Scientist: The target is a bacterial multi-ubiquitin domain-containing protein: MTIEVDRASAGAPYLAAGQQREIHFRVDGEPCETEHRELTPNQIIKEFGRKDPATHYLVQIEEGHERVSYKDKGNDPIELHDGDSFQVISTGPMPVS

The starting antibody Fv, numbered sequentially along each chain, is: VH: EVKLQESGGGLVQPGGSMKLSCVASGFTFSSHLMSWVRQSPEKGLEWVAEILSKKKNYATHYAESVKGKFIISRDDSKSRLYLQMNSLRAEDTGIYYCVLDGEGTGLFGYWGQGTSVTVSS VL: DIQLTQSPAFMAASPGEKVTITCSVSSSIEDAGLHWYQQKSETSPKPWIYGASNLESGVPVRFSGSGSGTSYSLTISSMEAEDAATYYCQQDESYPLTFGGGTKLEIK

Predicted structure:
């Protein structure tokens, strides 16, 4: 492990410097990282959002307040890039518990 | 720590011009969308303009009330955001905030303390 | 333009009371595009709730957000003196980005 500062909020000096083995992104504002170049929305919801893909869908936040909805596309792989940001949105009635 | 510090406000006569500046630190300025939001007692909070990062070719968007009058710009080498305000009217009076959006949330995450603009004859 | 109408414009609540503030949206929007801010006197607004229901870091769990489409709410389950502030809703679904008129909440 050579870099301890890869989680600086913004402005980490090494985000573009070399070929990083991990991709850094956000889910519901929380910093996340993965070695996978592609994940499905359902994988992101479950593994990083810690929510149930059966009752949630993924939205990607694009710069400029644009959104890419992955509703009904939960099993379609998407390519991940450093700085990608996602939100996990409920699709229906929440479980009581 | 993210810091945003506005300057350049003050008193100006109707029809006049003013340029606001915001100095940013604590993040990679060149990688982020930056915005101006203003606040007045009469209109409350009002989004004014935004300018996207270099990755998005510095695209800009403006509120209709300021389109053609205000010019948002940035200097990534100095970590500065600007708002050139022309043809000022009384309804442009307010506190102007420099804003960095919240990562991964789609809301205005970090706000400066604001600079006051008063348009009065 | 999407207009946001907050109700009530002003209210006071005793410690321990439940508080509900509403934000009516002139046309239906996705939850992901509805946000809340808290502003105290002489300070700039602070992000409070994003995507209708997600609390910002450091926001007490007595706060919650709910709603969909054209009707959204911010709820405080048990009012505390520190919750006295003005609360604004905001949409970023379509340009121009717009805010509600604010709800000023005071402690009795």
């Amino acid at each position: 492990m050579t870099i301890e500062v890869d989680r600086a909020s913004a402005g980490a000096p090494y985000l573009a410097a070399g070929q990083q083995r991990e991709i850094h992104f956000r889910v519901d504002g929380e910093p996340c990282e993965t070695e996978h170049r592609e994940l499905t929305p359902n994988q992101i919801i479950k593994e990083f959002g810690r929510k149930d893909p059966a009752t949630h869908y993924l939205v990607q936040i694009e710069e400029g307040h644009e959104r890419v909805s992955y509703k009904d596309k939960g099993n379609d792989p998407i390519e991940l890039h450093d700085g990608d940001s996602f939100q996990v949105i409920s699709t229906g009635p929440m479980p009581v518990s | 720590e993210v810091k945003l510090q506005e300057s350049g406000g003050g008193l100006v006569q109707p029809g006049g011009s003013m340029k606001l500046s915001c100095v940013a630190s604590g993040f990679t300025f060149s990688s982020h969308l930056m915005s101006w939001v203003r606040q007045s007692p009469e209109k409350g909070l009002e989004w004014v303009a935004e300018i996207l990062s270099k990755k998005k070719n510095y695209a800009t968007h403006y509120a209709e009330s300021v389109k053609g009058k205000f010019i948002i710009s940035r200097d990534d080498s100095k970590s500065r955001l600007y708002l050139q305000m022309n043809s000022l009217r009384a309804e442009d009076t307010g506190i102007y905030y420099c804003v960095l959006d919240g990562e991964g949330t789609g809301l205005f995450g970090y706000w400066g303390q604001g600079t006051s603009v008063t348009v009065s004859s | 333009d999407i207009q946001l109408t907050q109700s009530p414009a002003f209210m006071a609540a005793s410690p321990g009371e439940k508080v509900t503030i509403t934000c009516s949206v002139s046309s239906s929007i996705e939850d992901a595009g509805l946000h809340w801010y808290q502003q105290k006197s002489e300070t700039s607004p602070k992000p409070w709730i994003y995507g209708a229901s997600n609390l910002e870091s450091g926001v007490p769990v007595r706060f919650s957000g709910s709603g969909s489409g054209t009707s959204y709410s911010l709820t405080i389950s048990s009012m505390e003196a520190e919750d006295a502030a003005t609360y604004y809703c905001q949409q970023d679904e379509s340009y121009p980005l717009t805010f509600g008129g604010g709800t000023k909440l005071e402690i009795k």

Colleague: All structures and binding outcomes here are computed predictions, not measurements.

Scientist: In heavy F27L/L52F/K56L, Phe27 has no steady contact, Leu52 rests against target Glu63 and Gly64, and Lys56 against Glu63. Might this mutant bind more poorly?

Colleague: Yes, poorer binding is expected. No reliable pose emerges, so the cause is unclear.

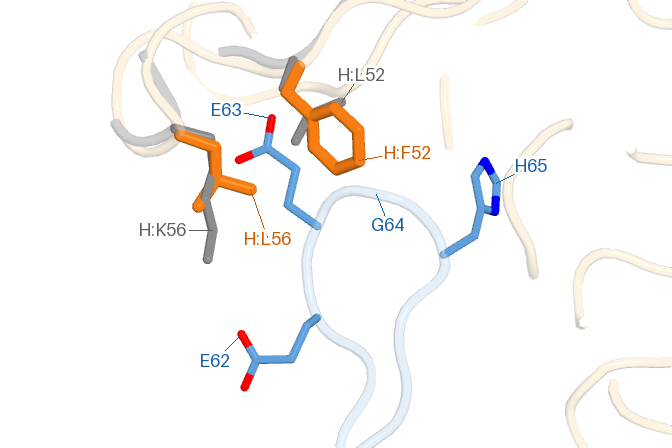
Heavy L52F/K56L overlaid on the parent pose near target Glu63 and Gly64, with old side chains gray, new ones orange and target residues blue. These views use one predicted model apiece and draw its polar contacts as dashes; only those that persist from model to model count as bonds in the text.

Scientist: Take heavy K56R/G104T with light Y50H. Lys56 meets target Glu63, Gly104 grazes Asp28, Gly29 and Ser85, among others, and Tyr50 lies against Asp28 and Gln87. What is the expected outcome?

Colleague: Probably diminished binding. The model cannot place this mutant convincingly, leaving no substitution individually to blame.

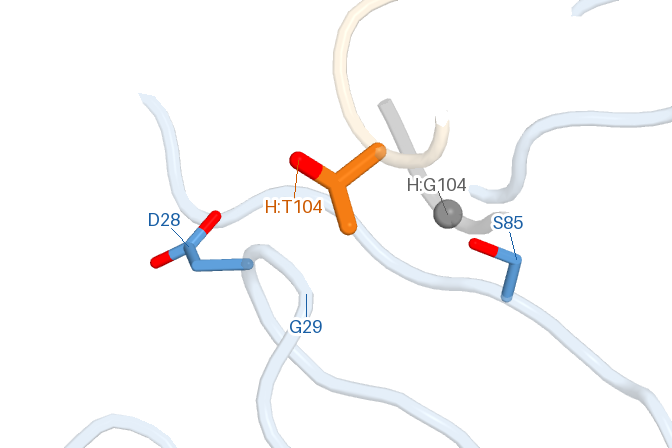
Heavy G104T near target Asp28, Gly29 and Ser85.

Scientist: Heavy D101Y replaces a CDR-H3 aspartate with no steady contact. Does it undermine what the parent sequence does well?

Colleague: No, predicted binding improves greatly, and this becomes the parent sequence. Tyr101 packs against target Ile61 and His65, while heavy Glu50 and light Asp92 gain contacts with that histidine. The ring probably fills space that the short, charged aspartate leaves unused.

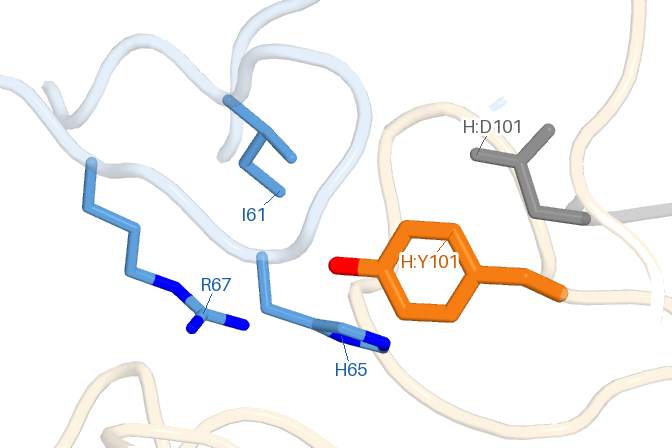
Heavy D101Y beside target Ile61, His65 and Arg67.

Scientist: Heavy Glu50 hydrogen-bonds to target His65, and both it and light Tyr95 pack there. Might heavy E50H with light Y95F bind more poorly?

Colleague: Yes, far poorer binding is expected. Phe95 keeps its packing, but His50 hardly reaches His65, and heavy Glu103 loses its salt bridge to target Arg26. Losing the Glu50 hydrogen bond may contribute.

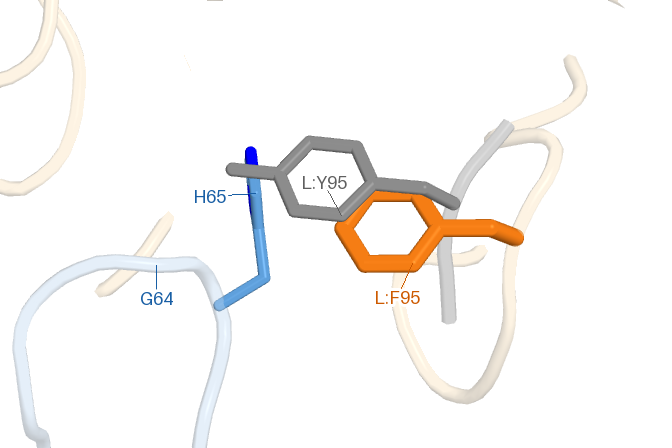
Light Y95F beside target Gly64 and His65.

Scientist: Heavy Leu33, in CDR-H1, rests on target Glu63. What is expected of L33Y?

Colleague: Probably diminished binding. Tyr33 also reaches target His65, but light Asp92 loses hydrogen bonds to His65 and Arg67. In this background, the larger ring may disturb its neighbors.

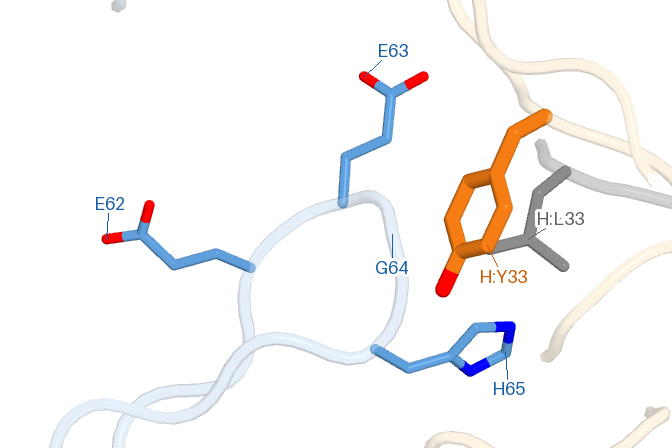
Heavy L33Y beside target Glu62 through His65.

Scientist: Now heavy L33Y comes with light E93D, whose glutamate only brushes target His65 and Arg67. Does the pair undermine the parent sequence?

Colleague: No, it is predicted to build on it, and both substitutions carry forward. Tyr33 covers target Glu63 through His65, heavy Tyr101 hydrogen-bonds to His65 while leaving Ile61, and light Glu30 engages target Tyr57. E93D is the only difference from the previous mutant, yet Asp93 has no steady contact, so its effect is presumably indirect.

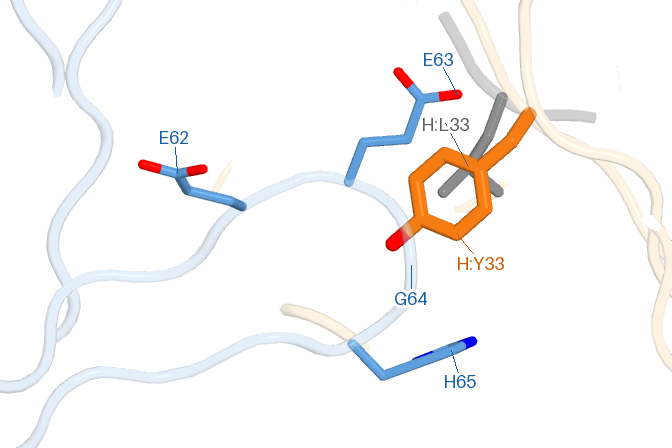
Heavy L33Y, in the double mutant, beside target Glu62 through His65.

Scientist: Heavy Y33S/G102S/E103F changes that tyrosine, a glycine without steady contacts, and the glutamate paired with target Arg26. Might it bind more poorly?

Colleague: No, it should bind better, and it becomes the parent sequence. The pose shifts: Ser33 hydrogen-bonds to target Glu63, Ser102 skims Ala8, and Phe103 packs against Ala10, Ile61, Glu62 and Ser85. Nonpolar packing may outweigh the lost salt bridge, though the three substitutions cannot be separated.

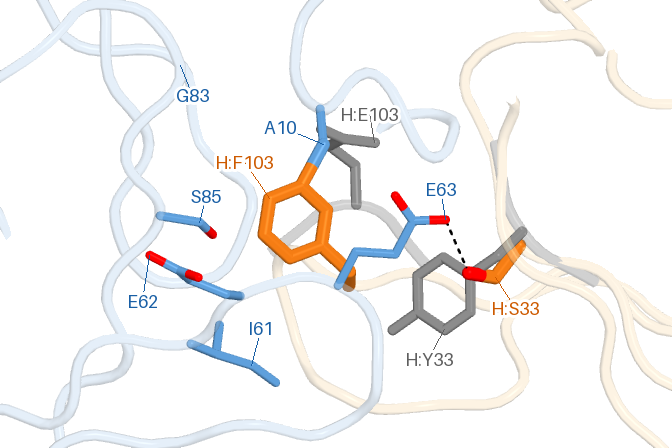
Heavy Y33S/E103F near target Ala10, Ile61, Glu63 and Ser85, with the old binder overlaid on the new pose.

Scientist: Consider heavy E50S/K56Y with light E30Y. Glu50 hydrogen-bonds to target His65, Lys56 now forms a salt bridge with Glu62, and Glu30 hydrogen-bonds to Tyr57. What is the expected outcome?

Colleague: Probably much diminished binding, with no dependable pose. Removing three charged partners together may cost too much.

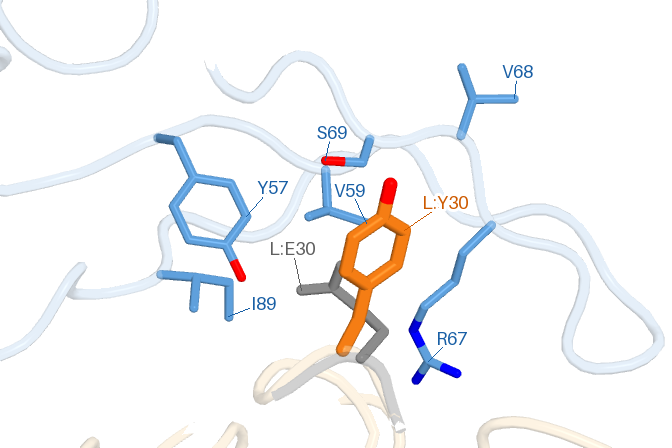
Light E30Y overlaid on the parent pose near target Tyr57, Val59 and Arg67.

Scientist: In heavy S33N/G106N, Ser33 bonds to target Glu63, while Gly106 lightly touches Ile61, Arg67 and Gln87. Does this undermine the parent sequence?

Colleague: Yes, severely, by prediction. Asn106 packs against target His65, but the pose moves, Asn33 finds no steady partner, and heavy Leu52 and Ser53 lose contacts with Glu63. A side chain at 106 may crowd the interface.

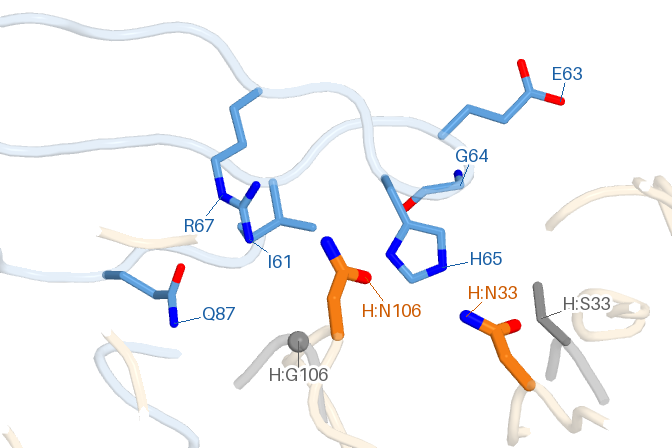
Heavy S33N/G106N near target Ile61, Glu63 and His65.

Scientist: Heavy Tyr101 holds target His65, light Ala32 nestles against Val59, Arg67 and Ile89, and light Tyr50 meets Asp28. Might heavy Y101R with light A32S/Y50E bind more poorly?

Colleague: Yes, far poorer binding is expected, and no credible pose appears. Making three packing residues charged or more polar plausibly hurts, and acidic Asp28 may repel a glutamate.

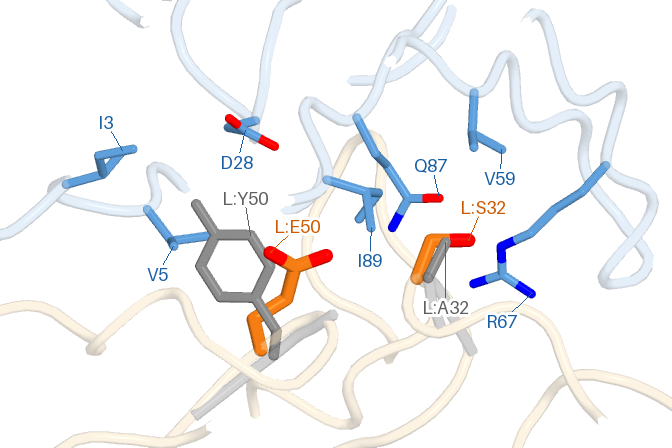
Light A32S/Y50E overlaid on the parent pose near target Asp28, Val59 and Ile89.

Scientist: What is expected of heavy H32Y/F103R with light D31L? His32 hydrogen-bonds to the backbone of target Ala8 and Ser9, Phe103 occupies the Ile61 patch, and Asp31 grazes Tyr57, Ile89 and Ser90.

Colleague: Probably much diminished binding. In a shifted pose, Arg103 reaches target Glu63, Gly83 and Ser85, Tyr32 only brushes Glu63, and Leu31 has no steady contact. Losing both the backbone bonds and the Ile61 packing may explain it.

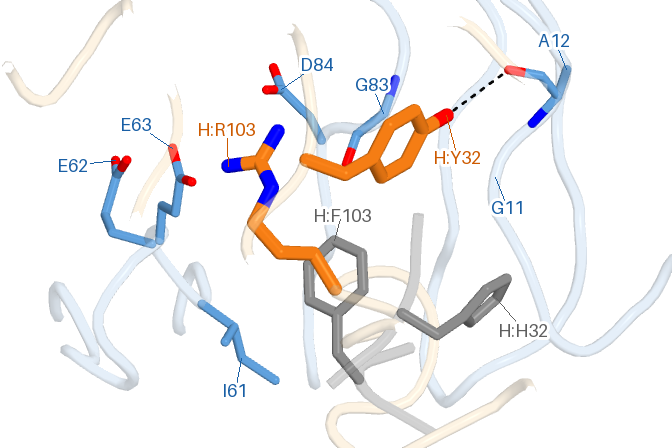
Heavy H32Y/F103R near target Ile61, Glu63 and Gly83.

Scientist: Heavy Ser53 hydrogen-bonds to target Glu63, light Gly51 skims Ile89, and light Glu56 has no steady partner. Does heavy S53W with light G51F/E56D undermine the parent sequence?

Colleague: Yes, predicted binding falls sharply, without a trustworthy pose. Large rings may not fit where such small residues sit.

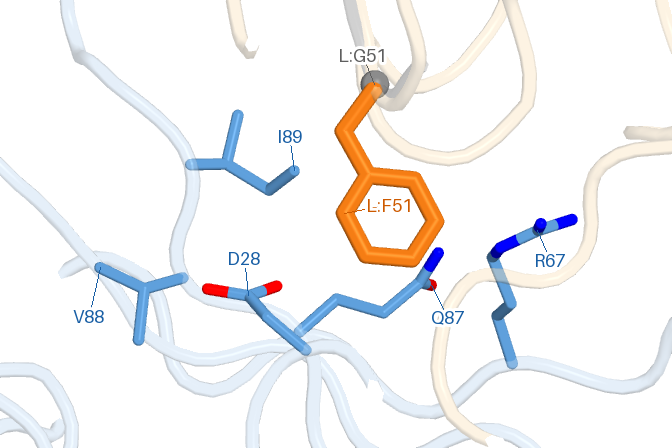
Light G51F overlaid on the parent pose near target Gln87, Val88 and Ile89.

Scientist: Heavy F103V shrinks the residue against target Ala10, Ile61, Glu62 and Ser85. Might it bind more poorly?

Colleague: No, binding should be similar, and the parent sequence stays. Val103 packs against target Ile61, Glu62 and Glu63, suggesting that a nonpolar side chain suffices without a ring.

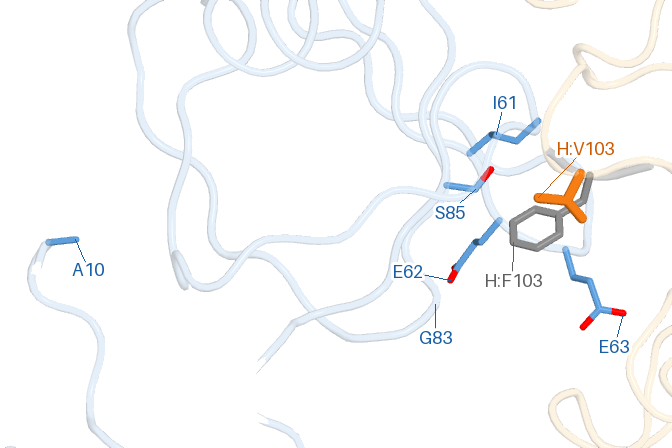
Heavy F103V near target Ala10, Ile61, Glu62 and Ser85.

Scientist: What is expected of heavy S33Q with light E56R? Ser33 bonds to target Glu63, and Glu56 makes no lasting contact.

Colleague: Probably unchanged binding, so neither is kept. The pose shifts, and Gln33 packs against target Glu63 and hydrogen-bonds to His65 and the Gly64 backbone, perhaps replacing what serine provides. Arg56 stays unengaged.

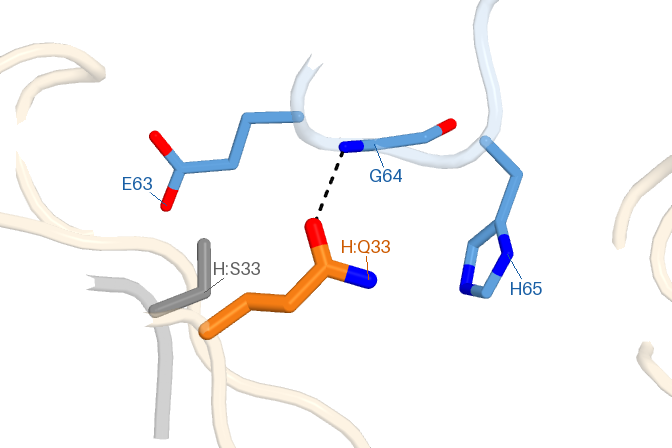
Heavy S33Q beside target Glu63, Gly64 and His65.

Scientist: Heavy Phe103 covers the target's Ile61 patch, and light Asn54 hydrogen-bonds to its Val88 backbone. Does heavy F103D with light N54W undermine the parent sequence?

Colleague: Yes, the predicted loss is large. Trp54 keeps the backbone bond and adds packing on target Lys51 and Val88, and Asp103 restores the Arg26 salt bridge. But the pose shifts, and heavy Thr105 loses its bond to target Gln87. The salt bridge may be a poor substitute for nonpolar packing.

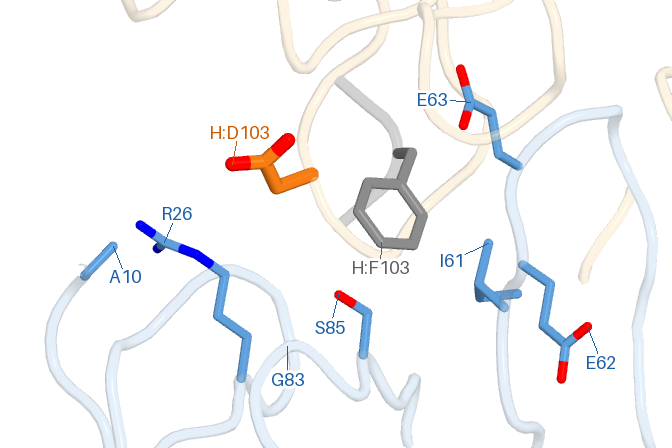
Heavy F103D near target Arg26, Ile61 and Ser85.

Scientist: Heavy His32 holds target Ala8 and Ser9, heavy Gly104 lies close to Gly29 and Ser85, and light Tyr95 packs against His65. Might heavy H32K/G104N with light Y95N bind more poorly?

Colleague: Yes, far poorer binding is expected. Asn104 hydrogen-bonds to target Arg26 and Asn95 to His65, but Lys32 loses the backbone bonds. The binder shifts, and heavy Leu52 leaves target Glu63 and Gly64. The new bonds apparently cannot compensate.

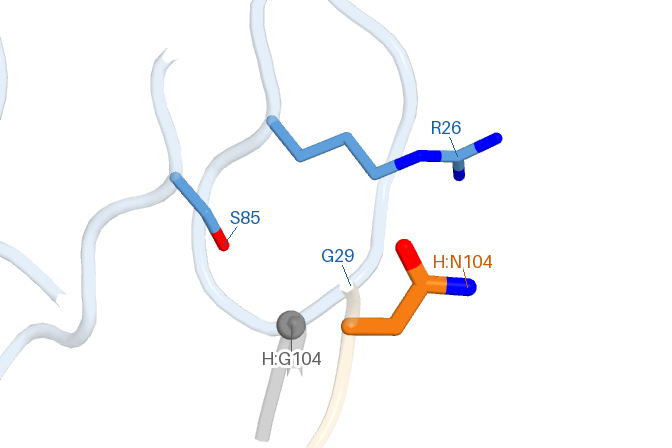
Heavy G104N near target Arg26, Gly29 and Ser85.

Scientist: Heavy H32L with light D31E changes that same histidine and the aspartate grazing target Tyr57 and Ile89. What is the expected outcome?

Colleague: Probably much diminished binding. Glu31 gains a hydrogen bond to target Tyr57 and a salt bridge with Lys71, but Leu32 cannot hold the Ala8 and Ser9 backbone, and heavy Tyr101 loses its His65 bond. Every His32 replacement accompanies a large predicted loss, suggesting it matters, though none is made alone.

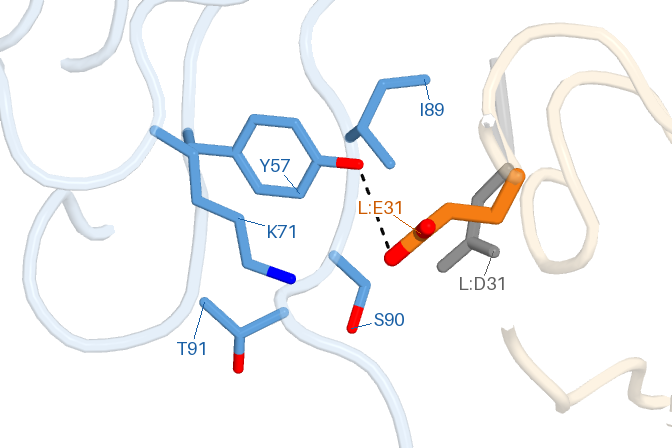
Light D31E near target Tyr57, Lys71 and Ile89.

Scientist: Which design comes out best?

Colleague: The one carrying heavy L33S/D101Y/G102S/E103F and light E93D. It has a confidently modelled interface and is predicted to bind far better than the start: VH: EVKLQESGGGLVQPGGSMKLSCVASGFTFSSHSMSWVRQSPEKGLEWVAEILSKKKNYATHYAESVKGKFIISRDDSKSRLYLQMNSLRAEDTGIYYCVLYSFGTGLFGYWGQGTSVTVSS VL: DIQLTQSPAFMAASPGEKVTITCSVSSSIEDAGLHWYQQKSETSPKPWIYGASNLESGVPVRFSGSGSGTSYSLTISSMEAEDAATYYCQQDDSYPLTFGGGTKLEIK

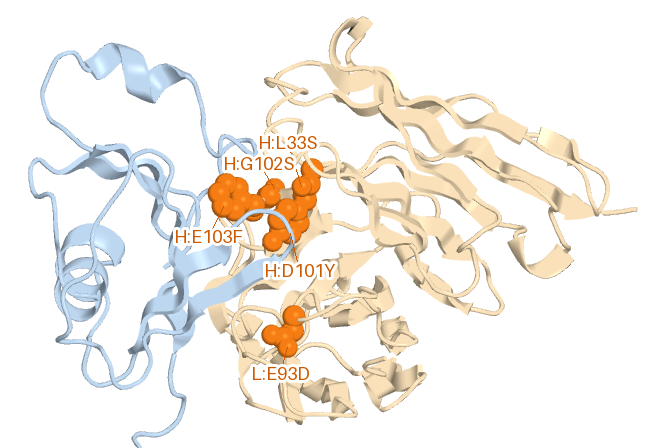
The final complex, with the target pale blue, the binder pale orange and side chains differing from the start as orange spheres.

Scientist: What does this target want from a binder?

Colleague: The predictions favor surrounding target His65, with an aromatic at heavy 101, the clearest single gain, supported by acidic heavy Glu50 and light Asp92, which also pairs with target Arg67. They favor a nonpolar residue at heavy 103 against target Ile61, and hydrogen-bond donors at heavy 33 and 53, plus Lys56, along target Glu62 to His65. Heavy His32 at the target's Ala8 loop, light Glu30 at Tyr57 and small light Ala32 at Val59 and Ile89 also look worth keeping.

With less certainty, since these changes come in combinations, they disfavor charge at heavy 103, enlarging heavy Gly104, heavy Gly106 or light Gly51, and gaining peripheral contacts at the expense of those around target Glu63 and His65.